# Recognition of a DUF1840 Protein by a Nanobody

An arginine on a short strand is the landmark of this site on the DUF1840 domain-containing protein from Burkholderiaceae. It offers a partner a positive charge, a long flank for aromatic rings to rest against, and a backbone open to hydrogen bonding. A basic loop precedes it, and nonpolar side chains lie nearby. All structures and binding outcomes described here were computed, and none was measured.

Target sequence: MLVKFHSNATPDVVMLRDLAGYLLGIIGKRIGSRGVILHDEVGTAIDRLETVLKEDERIAYEHGAVYHPLSRTAEPSGMGLQSRALPFLDMLREARRKDADIIWSA

Starting nanobody sequence: QVQLVESGGGLVQPGGSLRLSCAASGFTISSHPMTWVRQAPGKGPEWIATILSSGYAMYADSTKGRFTISRDNAKNTLYLQMTSLKPEDTALYYCARLYDFDGEDLDFDYRGPGTQVTVSS

The predicted pose of the binder on its target:
């Protein structure tokens, strides 16, 4: 259920598997039981994640996401995504700064 | 050019120990994540262990506690210390420089030809 990300650059980051799988998918990784984000990949991972988070925020803003009780098609904005992704994004930023790998295990 | 050459394989009895070596040339072994993989006849490749450039080591569940990955940076050489060997450990063992490791696949940019380990009485 929980996935742990570890790097020498930061304290561990722990999250639910669904979120971990989504964030890893953004950076081009499949979650499985374990894996590695190599220090060489961290910069690209940051770029991909930041791009998706900016697009998510833009889409939420454009849709003016207010849940309407009478609508069955109301889409919650990505309102929690940037906040929920931030610990992982910060880990990537510190790993880049310190030239460190990140591993995960599920 | 990058080259990886394994050695140290052979015939060993169940319960025995063996140390495999992987001599690297053309790159600095401590600058890249390095991996041991084995492949038994009729089976797909099986990841055994990876050592990251930091020295952090990860192990497959099947061999955890029995196998140890290490390196000697002065000799530019990767090692796999195997203990409590079982017949099911019989395989071709090769080292590889890790390119990508995500939950479904390991990808390598360079690998060695391998060294045969046979565990039999």
């Amino acid at each position: 259920m929980l996935v742990k990300f570890h790097s020498n650059a930061t304290p561990d980051v722990v999250m639910l598997r669904d979120l971990a799988g989504y964030l890893l998918g953004i950076i081009g990784k499949r979650i499985g039981s374990r894996g590695v984000i190599l220090h060489d990949e961290v910069g690209t991972a940051i770029d991909r994640l930041e791009t998706v988070l900016k697009e998510d925020e833009r889409i939420a803003y454009e849709h003016g996401a207010v849940y309407h009780p009478l609508s069955r098609t109301a889409e919650p904005s990505g309102m929690g995504l940037q906040s929920r992704a931030l610990p992982f994004l910060d880990m990537l930023r510190e790993a880049r700064r310190k030239d460190a790998d990140i591993i995960w295990s599920a | 050019q990058v080259q990886l050459v394994e050695s140290g394989g052979g015939l060993v009895q169940p319960g025995g120990s063996l140390r495999l070596s992987c001599a690297a040339s053309g790159f600095t072994i401590s600058s890249h994540p390095m991996t041991w993989v084995r492949q038994a006849p009729g089976k797909g490749p099986e990841w055994i262990a990876t050592i990251l450039s930091s020295g952090y080591a990860m192990y497959a569940d099947s061999t955890k506690g029995r196998f140890t990955i290490s390196r000697d940076n002065a000799k530019n050489t990767l090692y796999l210390q195997m203990t409590s060997l079982k017949p099911e450990d019989t395989a071709l063992y090769y080292c590889a420089r890790l390119y990508d490791f995500d939950g479904e696949d390991l990808d390598f940019d360079y690998r060695g030809p391998g060294t045969q380990v046979t565990v039999s009485s």

In the starting model, that arginine, Arg34, lay against the binder's Trp47 and formed a salt bridge with its Asp61. The binder's CDR2 loop covered target Val36 and Ile103, while its acidic CDR3 loop followed the target from Lys29 to Val36. Each variant was built from and compared with the working design, the best up to that point. Edited residues always belong to the binder.

## 1. L98Y + Y99K

Leu98 and Tyr99, at the start of CDR3, only grazed target Leu38. Replacing them with tyrosine and lysine gave a far poorer predicted binder, which could not be placed reliably on the target. Such marginal contacts do not explain the loss, though a change in loop shape might.

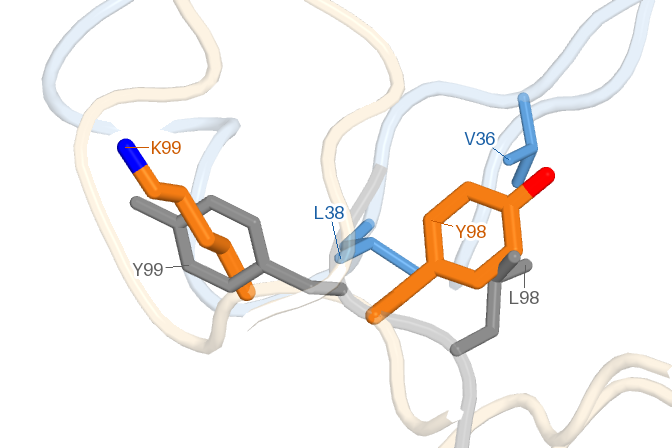
L98Y + Y99K, with old side chains in gray, new ones in orange, and target Val36 and Leu38 in blue. Only one of the repeated predictions is pictured each time, with dashes for its possible hydrogen bonds; only those that persist from model to model count as bonds in the text.

## 2. G103Y + D105E

In CDR3, Gly103 made backbone hydrogen bonds with target Arg30 and Arg34, and Asp105 formed a salt bridge with Arg30. The edits were predicted to impair binding severely, and no dependable model of the complex emerged. A close approach between backbones probably leaves no room for a ring, although the longer acid may also have contributed.

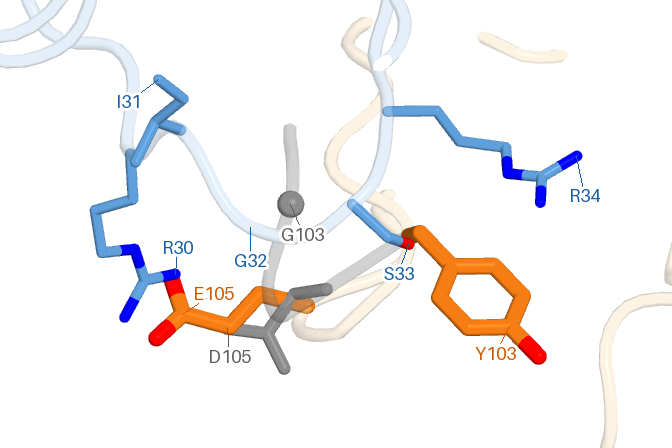
G103Y + D105E laid onto the earlier design's pose, beside target Arg30 through Arg34.

## 3. Y59W + F101M

The backbone of Tyr59 in CDR2 hydrogen-bonded to target Arg34. Phe101 in CDR3 lay across target Arg34, Gly35 and Val36, pairing its backbone with that of Val36. This variant was a poorer predicted binder, and its placement was uncertain. Flexible methionine may cover the strand less well than a flat ring, but the tryptophan could share the blame.

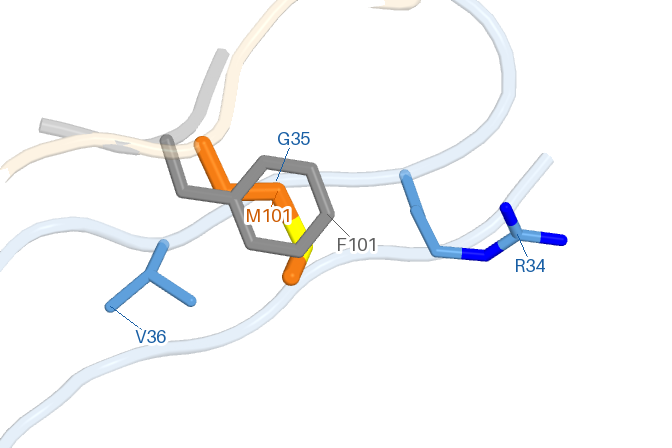
F101M with target Arg34, Gly35 and Val36.

## 4. P33E + Y56M

Pro33 in CDR1 rested on target Leu38, and Tyr56 in CDR2 on target Ile103. Predicted binding was essentially unchanged, so the starting sequence remained the working design.

Both new residues kept the old partners. Elsewhere, binder Ser54 gained a hydrogen bond to target Asp101, while binder Met58 lost contact with target Val36. The two positions appeared tolerant, although gains and losses may have cancelled.

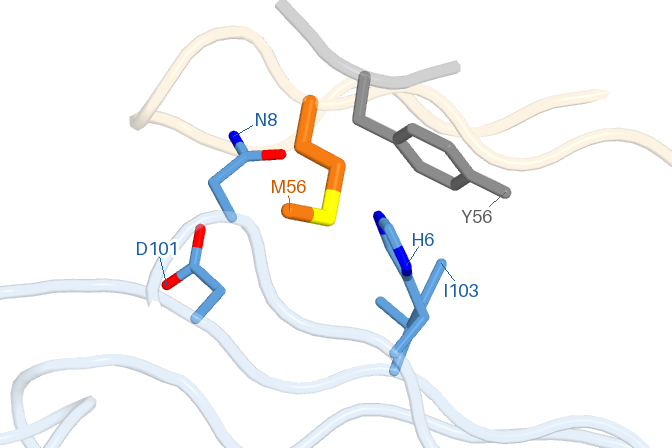
Y56M with target His6, Asn8, Asp101 and Ile103.

## 5. P33I + F101Y

Isoleucine replaced the proline against target Leu38, and a hydroxyl was added to the ring covering target Arg34 through Val36. The result was a much poorer predicted binder with no trustworthy pose. Burying a hydroxyl without a partner is costly and could account for this, but an effect of the isoleucine cannot be excluded.

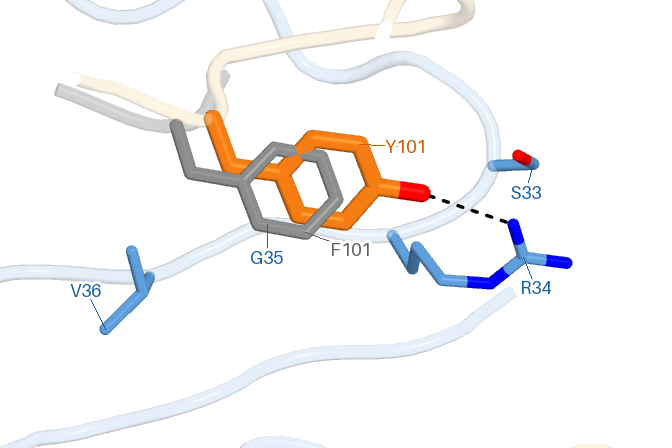
F101Y beside target Ser33 through Val36.

## 6. F101H + D102M

Next to the strand-covering Phe101, Asp102 touched target Lys29, Arg30 and Trp104, holding Arg30 by a salt bridge and a hydrogen bond to its backbone. Changing both was predicted to impair binding greatly, and the new contacts could not be assigned. Histidine is more polar than phenylalanine and methionine has no carboxylate, so two neighboring anchors may have weakened together.

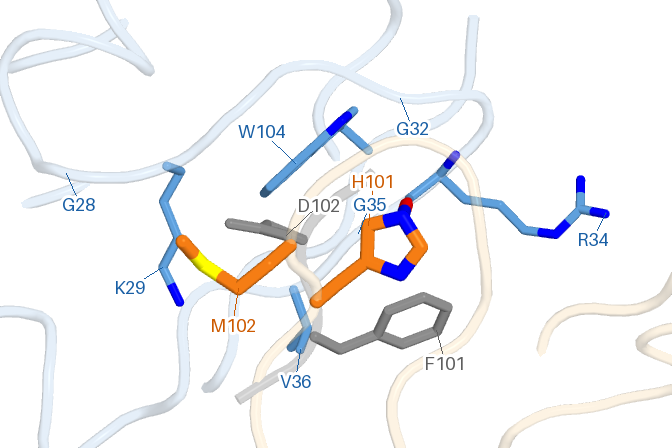
F101H + D102M among target Lys29, Arg34, Gly35, Val36 and Trp104.

## 7. Y99K + E104D

Tyr99 brushed target Leu38, and Glu104 in CDR3 had no lasting contact with the target. With lysine and aspartate in their places, the nanobody was a far better predicted binder and became the working design.

Asp104 settled against target Gly32 and Ser33, hydrogen-bonding to both the backbone and the side chain of the serine. Lys99 stayed peripheral, and binder Gly103 gave up its bond with target Arg34. The shorter acid probably held its carboxylate at a distance that suited the target's turn, though the lysine may also have helped.

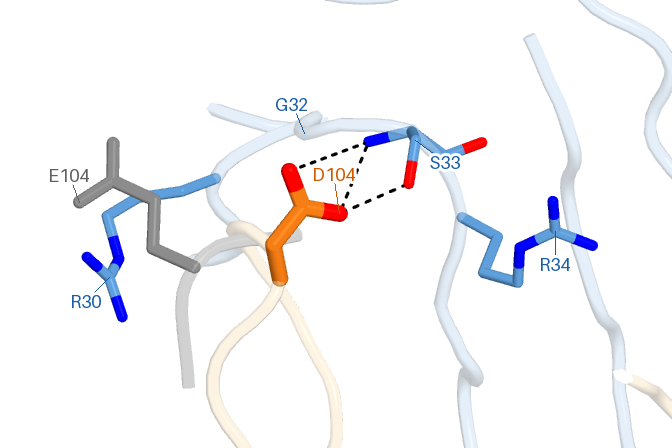
E104D with target Arg30, Gly32, Ser33 and Arg34.

## 8. Y59W + D102W

Tryptophan replaced both Tyr59, whose backbone bonded to target Arg34, and Asp102, which sat among target Lys29, Arg30 and Trp104. The pair was predicted to impair binding sharply and left the pose unresolved. A bulky, neutral indole seems ill suited to the basic niche around position 102, although Y59W was never tested alone.

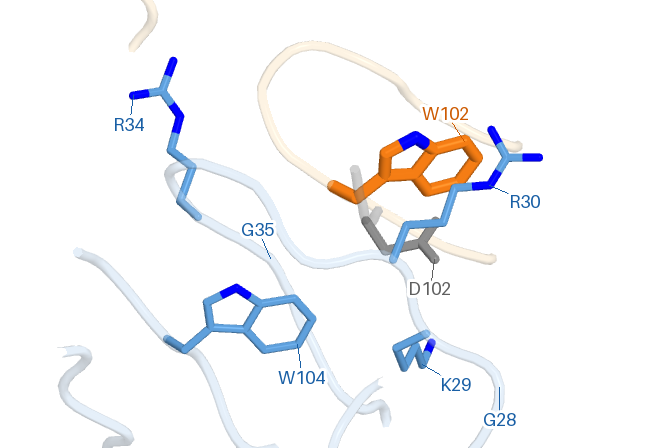
D102W near target Lys29, Arg30, Arg34 and Trp104.

## 9. F101W + D104E

This variant enlarged the Phe101 ring on the target strand and returned Asp104, the partner of target Gly32 and Ser33, to glutamate. It was a poorer predicted binder and was set aside.

Trp101 still covered the strand but lost the backbone bond with target Val36. Glu104 kept the hydrogen bonds to target Ser33 without fitting closely against the turn. Contacts of binder Tyr56 with target His6 and of binder Asp102 with target Trp104 also disappeared. The larger side chains may have nudged CDR3 away from the surface.

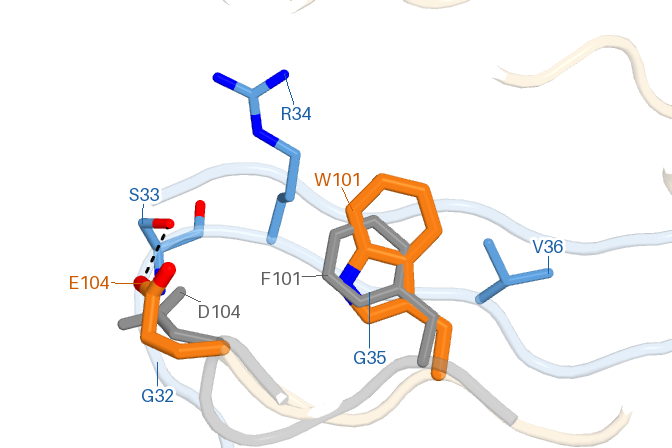
F101W + D104E along target Gly32 through Val36.

## 10. F101R + G103D

Charges were introduced at Phe101, over target Arg34 through Val36, and at Gly103, whose backbone bonded with target Arg30. A far poorer predicted binder resulted, with no credible docking arrangement. The new arginine may have been repelled by the basic site, and aspartate, despite its complementary charge, may have crowded the place where glycine fitted.

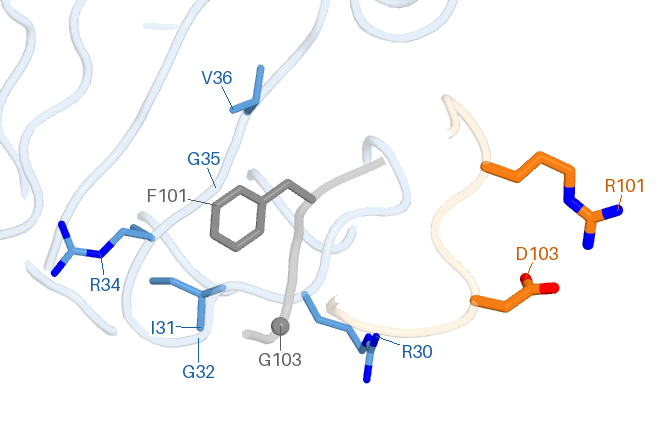
F101R + G103D superimposed on the earlier design's pose, with target Arg30, Gly32, Arg34 and Val36.

## 11. D100Y + D102Y

Asp100 formed a salt bridge with target Lys29 but also lay near the like charge of target Glu41. Asp102 hydrogen-bonded to the backbone of target Arg30. Converting both to tyrosine was predicted to impair binding heavily, and the complex could not be modelled with confidence. As in variants 6 and 8, losing the compact acid at 102 was a plausible cause.

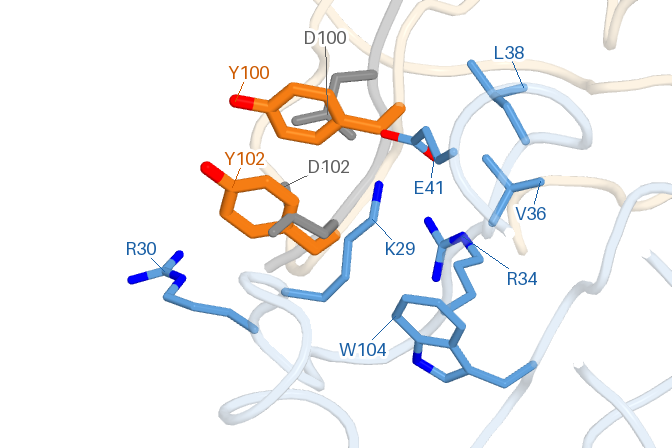
D100Y + D102Y with target Lys29, Arg30, Glu41 and Trp104.

## 12. H32Y + L106P

Neither His32 in CDR1 nor Leu106 in CDR3 touched the target consistently. Their replacement was predicted to improve binding, and both edits entered the working design.

Tyr32 and Pro106 likewise found no steady partner, so direct contacts do not explain the gain. Proline may have restrained CDR3 in a useful shape, or tyrosine may have supported the loops from within the nanobody.

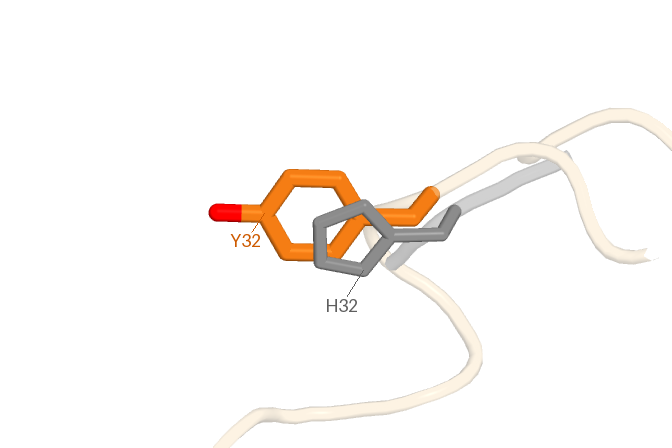
H32Y, with no target residue close enough to be drawn.

## 13. K99F + D104S

Lys99 skimmed target Leu38. Asp104 lay against target Gly32 and Ser33, and its hydrogen bonds now reached the backbone of target Arg34 as well as Ser33. The variant was a much poorer predicted binder.

Phe99 remained marginal, while Ser104 made no stable contact. Binder Asp105 lost its salt bridge with target Arg30, although binder Gly103 regained its bond with target Arg34. Serine probably could not reproduce the carboxylate's hydrogen bonding, but removing the lysine may have mattered too.

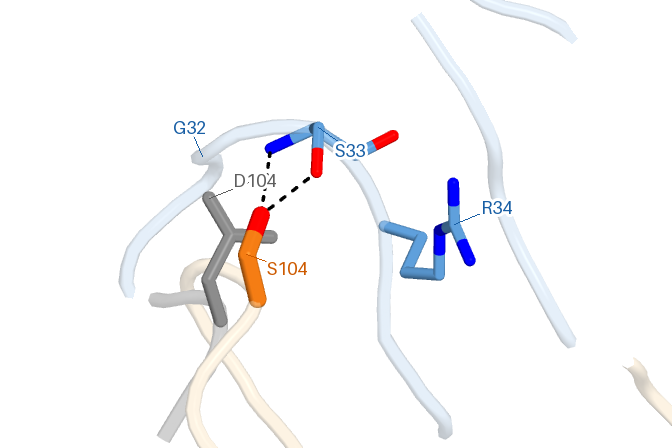
D104S with target Gly32, Ser33 and Arg34.

## 14. S53Y + L98K

Ser53 in CDR2 lightly touched target His39 and Asp101, and Leu98 just reached target Leu38. These edits were predicted to impair binding drastically, leaving no reliable pose. The old contacts offer little explanation. Since variant 1 also replaced Leu98 and fared badly, this leucine may support the base of CDR3, though crowding by Tyr53 is also possible.

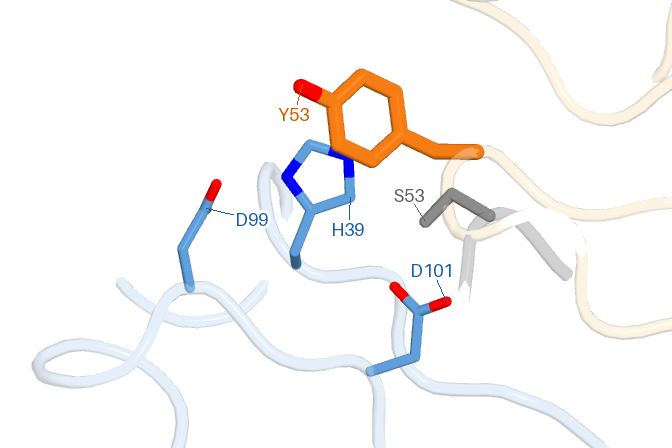
S53Y near target His39, Asp99 and Asp101.

## 15. Y56I + D100S

Tyr56 leaned on target His6 and Ile103, while Asp100 sat between attraction to target Lys29 and repulsion from target Glu41. The variant was a better predicted binder and became the working design.

Ile56 contacted target Asn8 and Ile103, and Ser100 made only glancing contacts. Binder Met58 gained contact with target Arg34 and Gly35, while binder Phe101 and Asp102 eased away from target Arg34 and Arg30, respectively. Relief of repulsion may have outweighed the lost salt bridge, or the smaller isoleucine may have let CDR2 settle closer.

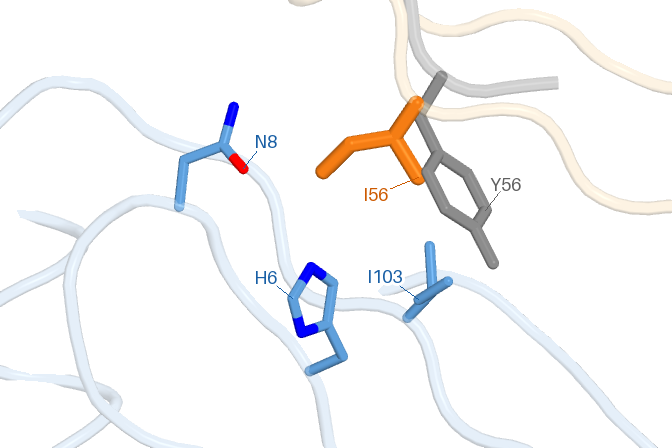
Y56I with target His6, Asn8 and Ile103.

## 16. I56D + D102N

Aspartate replaced the isoleucine against target Asn8 and Ile103, and asparagine replaced the aspartate paired with target Arg30. Together they were predicted to impair binding severely.

Asp56 lost target Ile103, and binder Met58 withdrew from target Arg34 and Gly35. Asn102 still hydrogen-bonded with target Arg30 but lost the salt bridge and the contact with target Trp104. Charge therefore seemed unwelcome at 56 and valuable at 102, although the two effects were not separated.

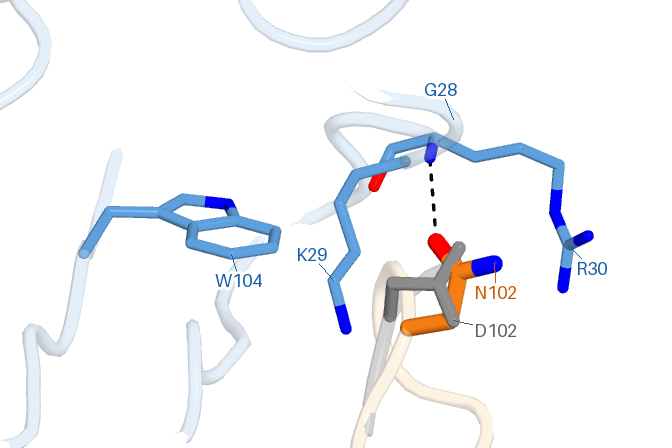
D102N with target Gly28, Lys29, Arg30 and Trp104.

## 17. Y59S + G103L

Tyr59 by now only grazed target Arg34, whereas Gly103 retained its backbone bond with target Arg30. Serine and leucine here made a far poorer predicted binder, of uncertain orientation. Every replacement of Gly103 had accompanied a large loss, suggesting a need for its small size or backbone freedom, though each came with a second edit.

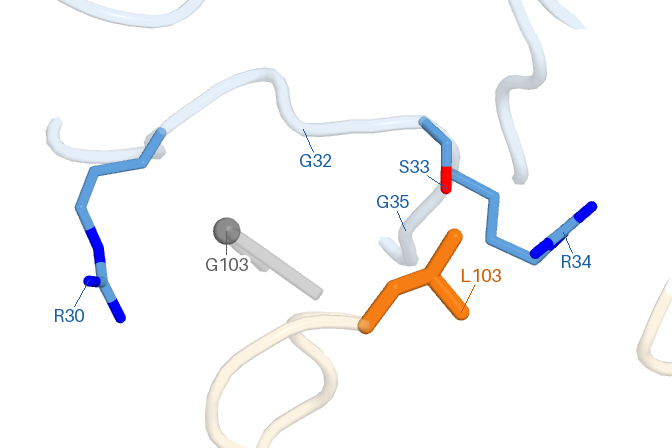
G103L laid onto the earlier design's pose, with target Arg30 and Gly32 through Gly35.

## 18. I56P + F101E

Ile56 met target Asn8 and Ile103, and Phe101 covered target Gly35 and Val36. Proline and glutamate were predicted to impair binding greatly, and no convincing complex was obtained. A carboxylate would probably be costly to bury against this nonpolar patch, and proline may have distorted CDR2.

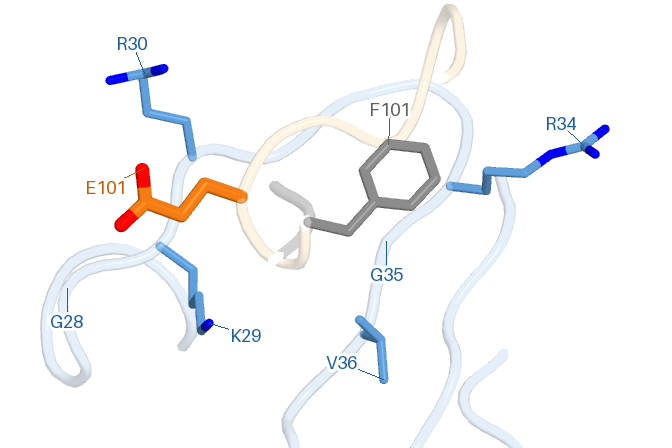
F101E with target Lys29, Arg30, Arg34, Gly35 and Val36.

## The final design and the preferences of the site

Variant 15 was the best overall and a far better predicted binder than the start, with a confidently modelled interface. It carried H32Y + Y56I + Y99K + D100S + E104D + L106P.

Final nanobody sequence: QVQLVESGGGLVQPGGSLRLSCAASGFTISSYPMTWVRQAPGKGPEWIATILSSGIAMYADSTKGRFTISRDNAKNTLYLQMTSLKPEDTALYYCARLKSFDGDDPDFDYRGPGTQVTVSS

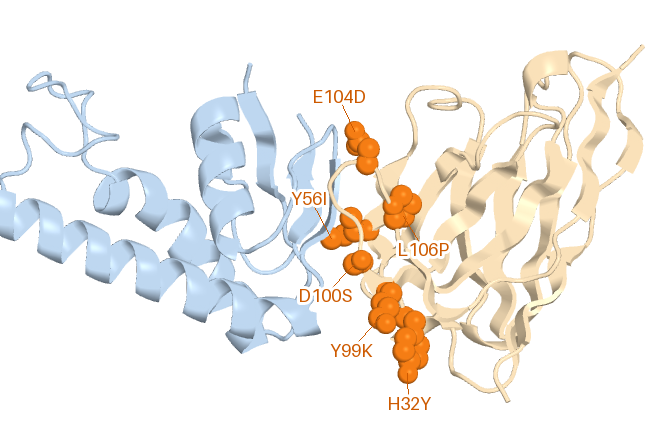
The whole final complex, with the target in pale blue, the binder in pale orange, and side chains that differ from the start as orange spheres.

The predictions favor a CDR3 that follows the target's backbone closely. Binder Phe101 supplies a plain aromatic ring over target Gly35 and Val36, and binder Gly103 lets the main chains meet. Binder Asp102 and Asp105 pair with target Arg30, while the short acid at binder position 104 fits the turn at target Gly32 and Ser33.

Around this core, the models favor nonpolar cover from binder Leu52, Ile56 and Met58 over target Val36 and Ile103, with binder Trp47 and Asp61 holding target Arg34. A small neutral residue appears to suit binder position 100, where an acid would face target Glu41. Binder Tyr32, Lys99 and Pro106 accompanied predicted gains with little or no direct contact.

The predictions argue against changing the ring at binder position 101, removing the charge at 102, adding a side chain at 103, lengthening or neutralizing the acid at 104, placing an acid or proline at 56, or disturbing Leu98. Because edits came in pairs, these preferences are inferences, firmest at positions 101 to 104, where several variants agreed.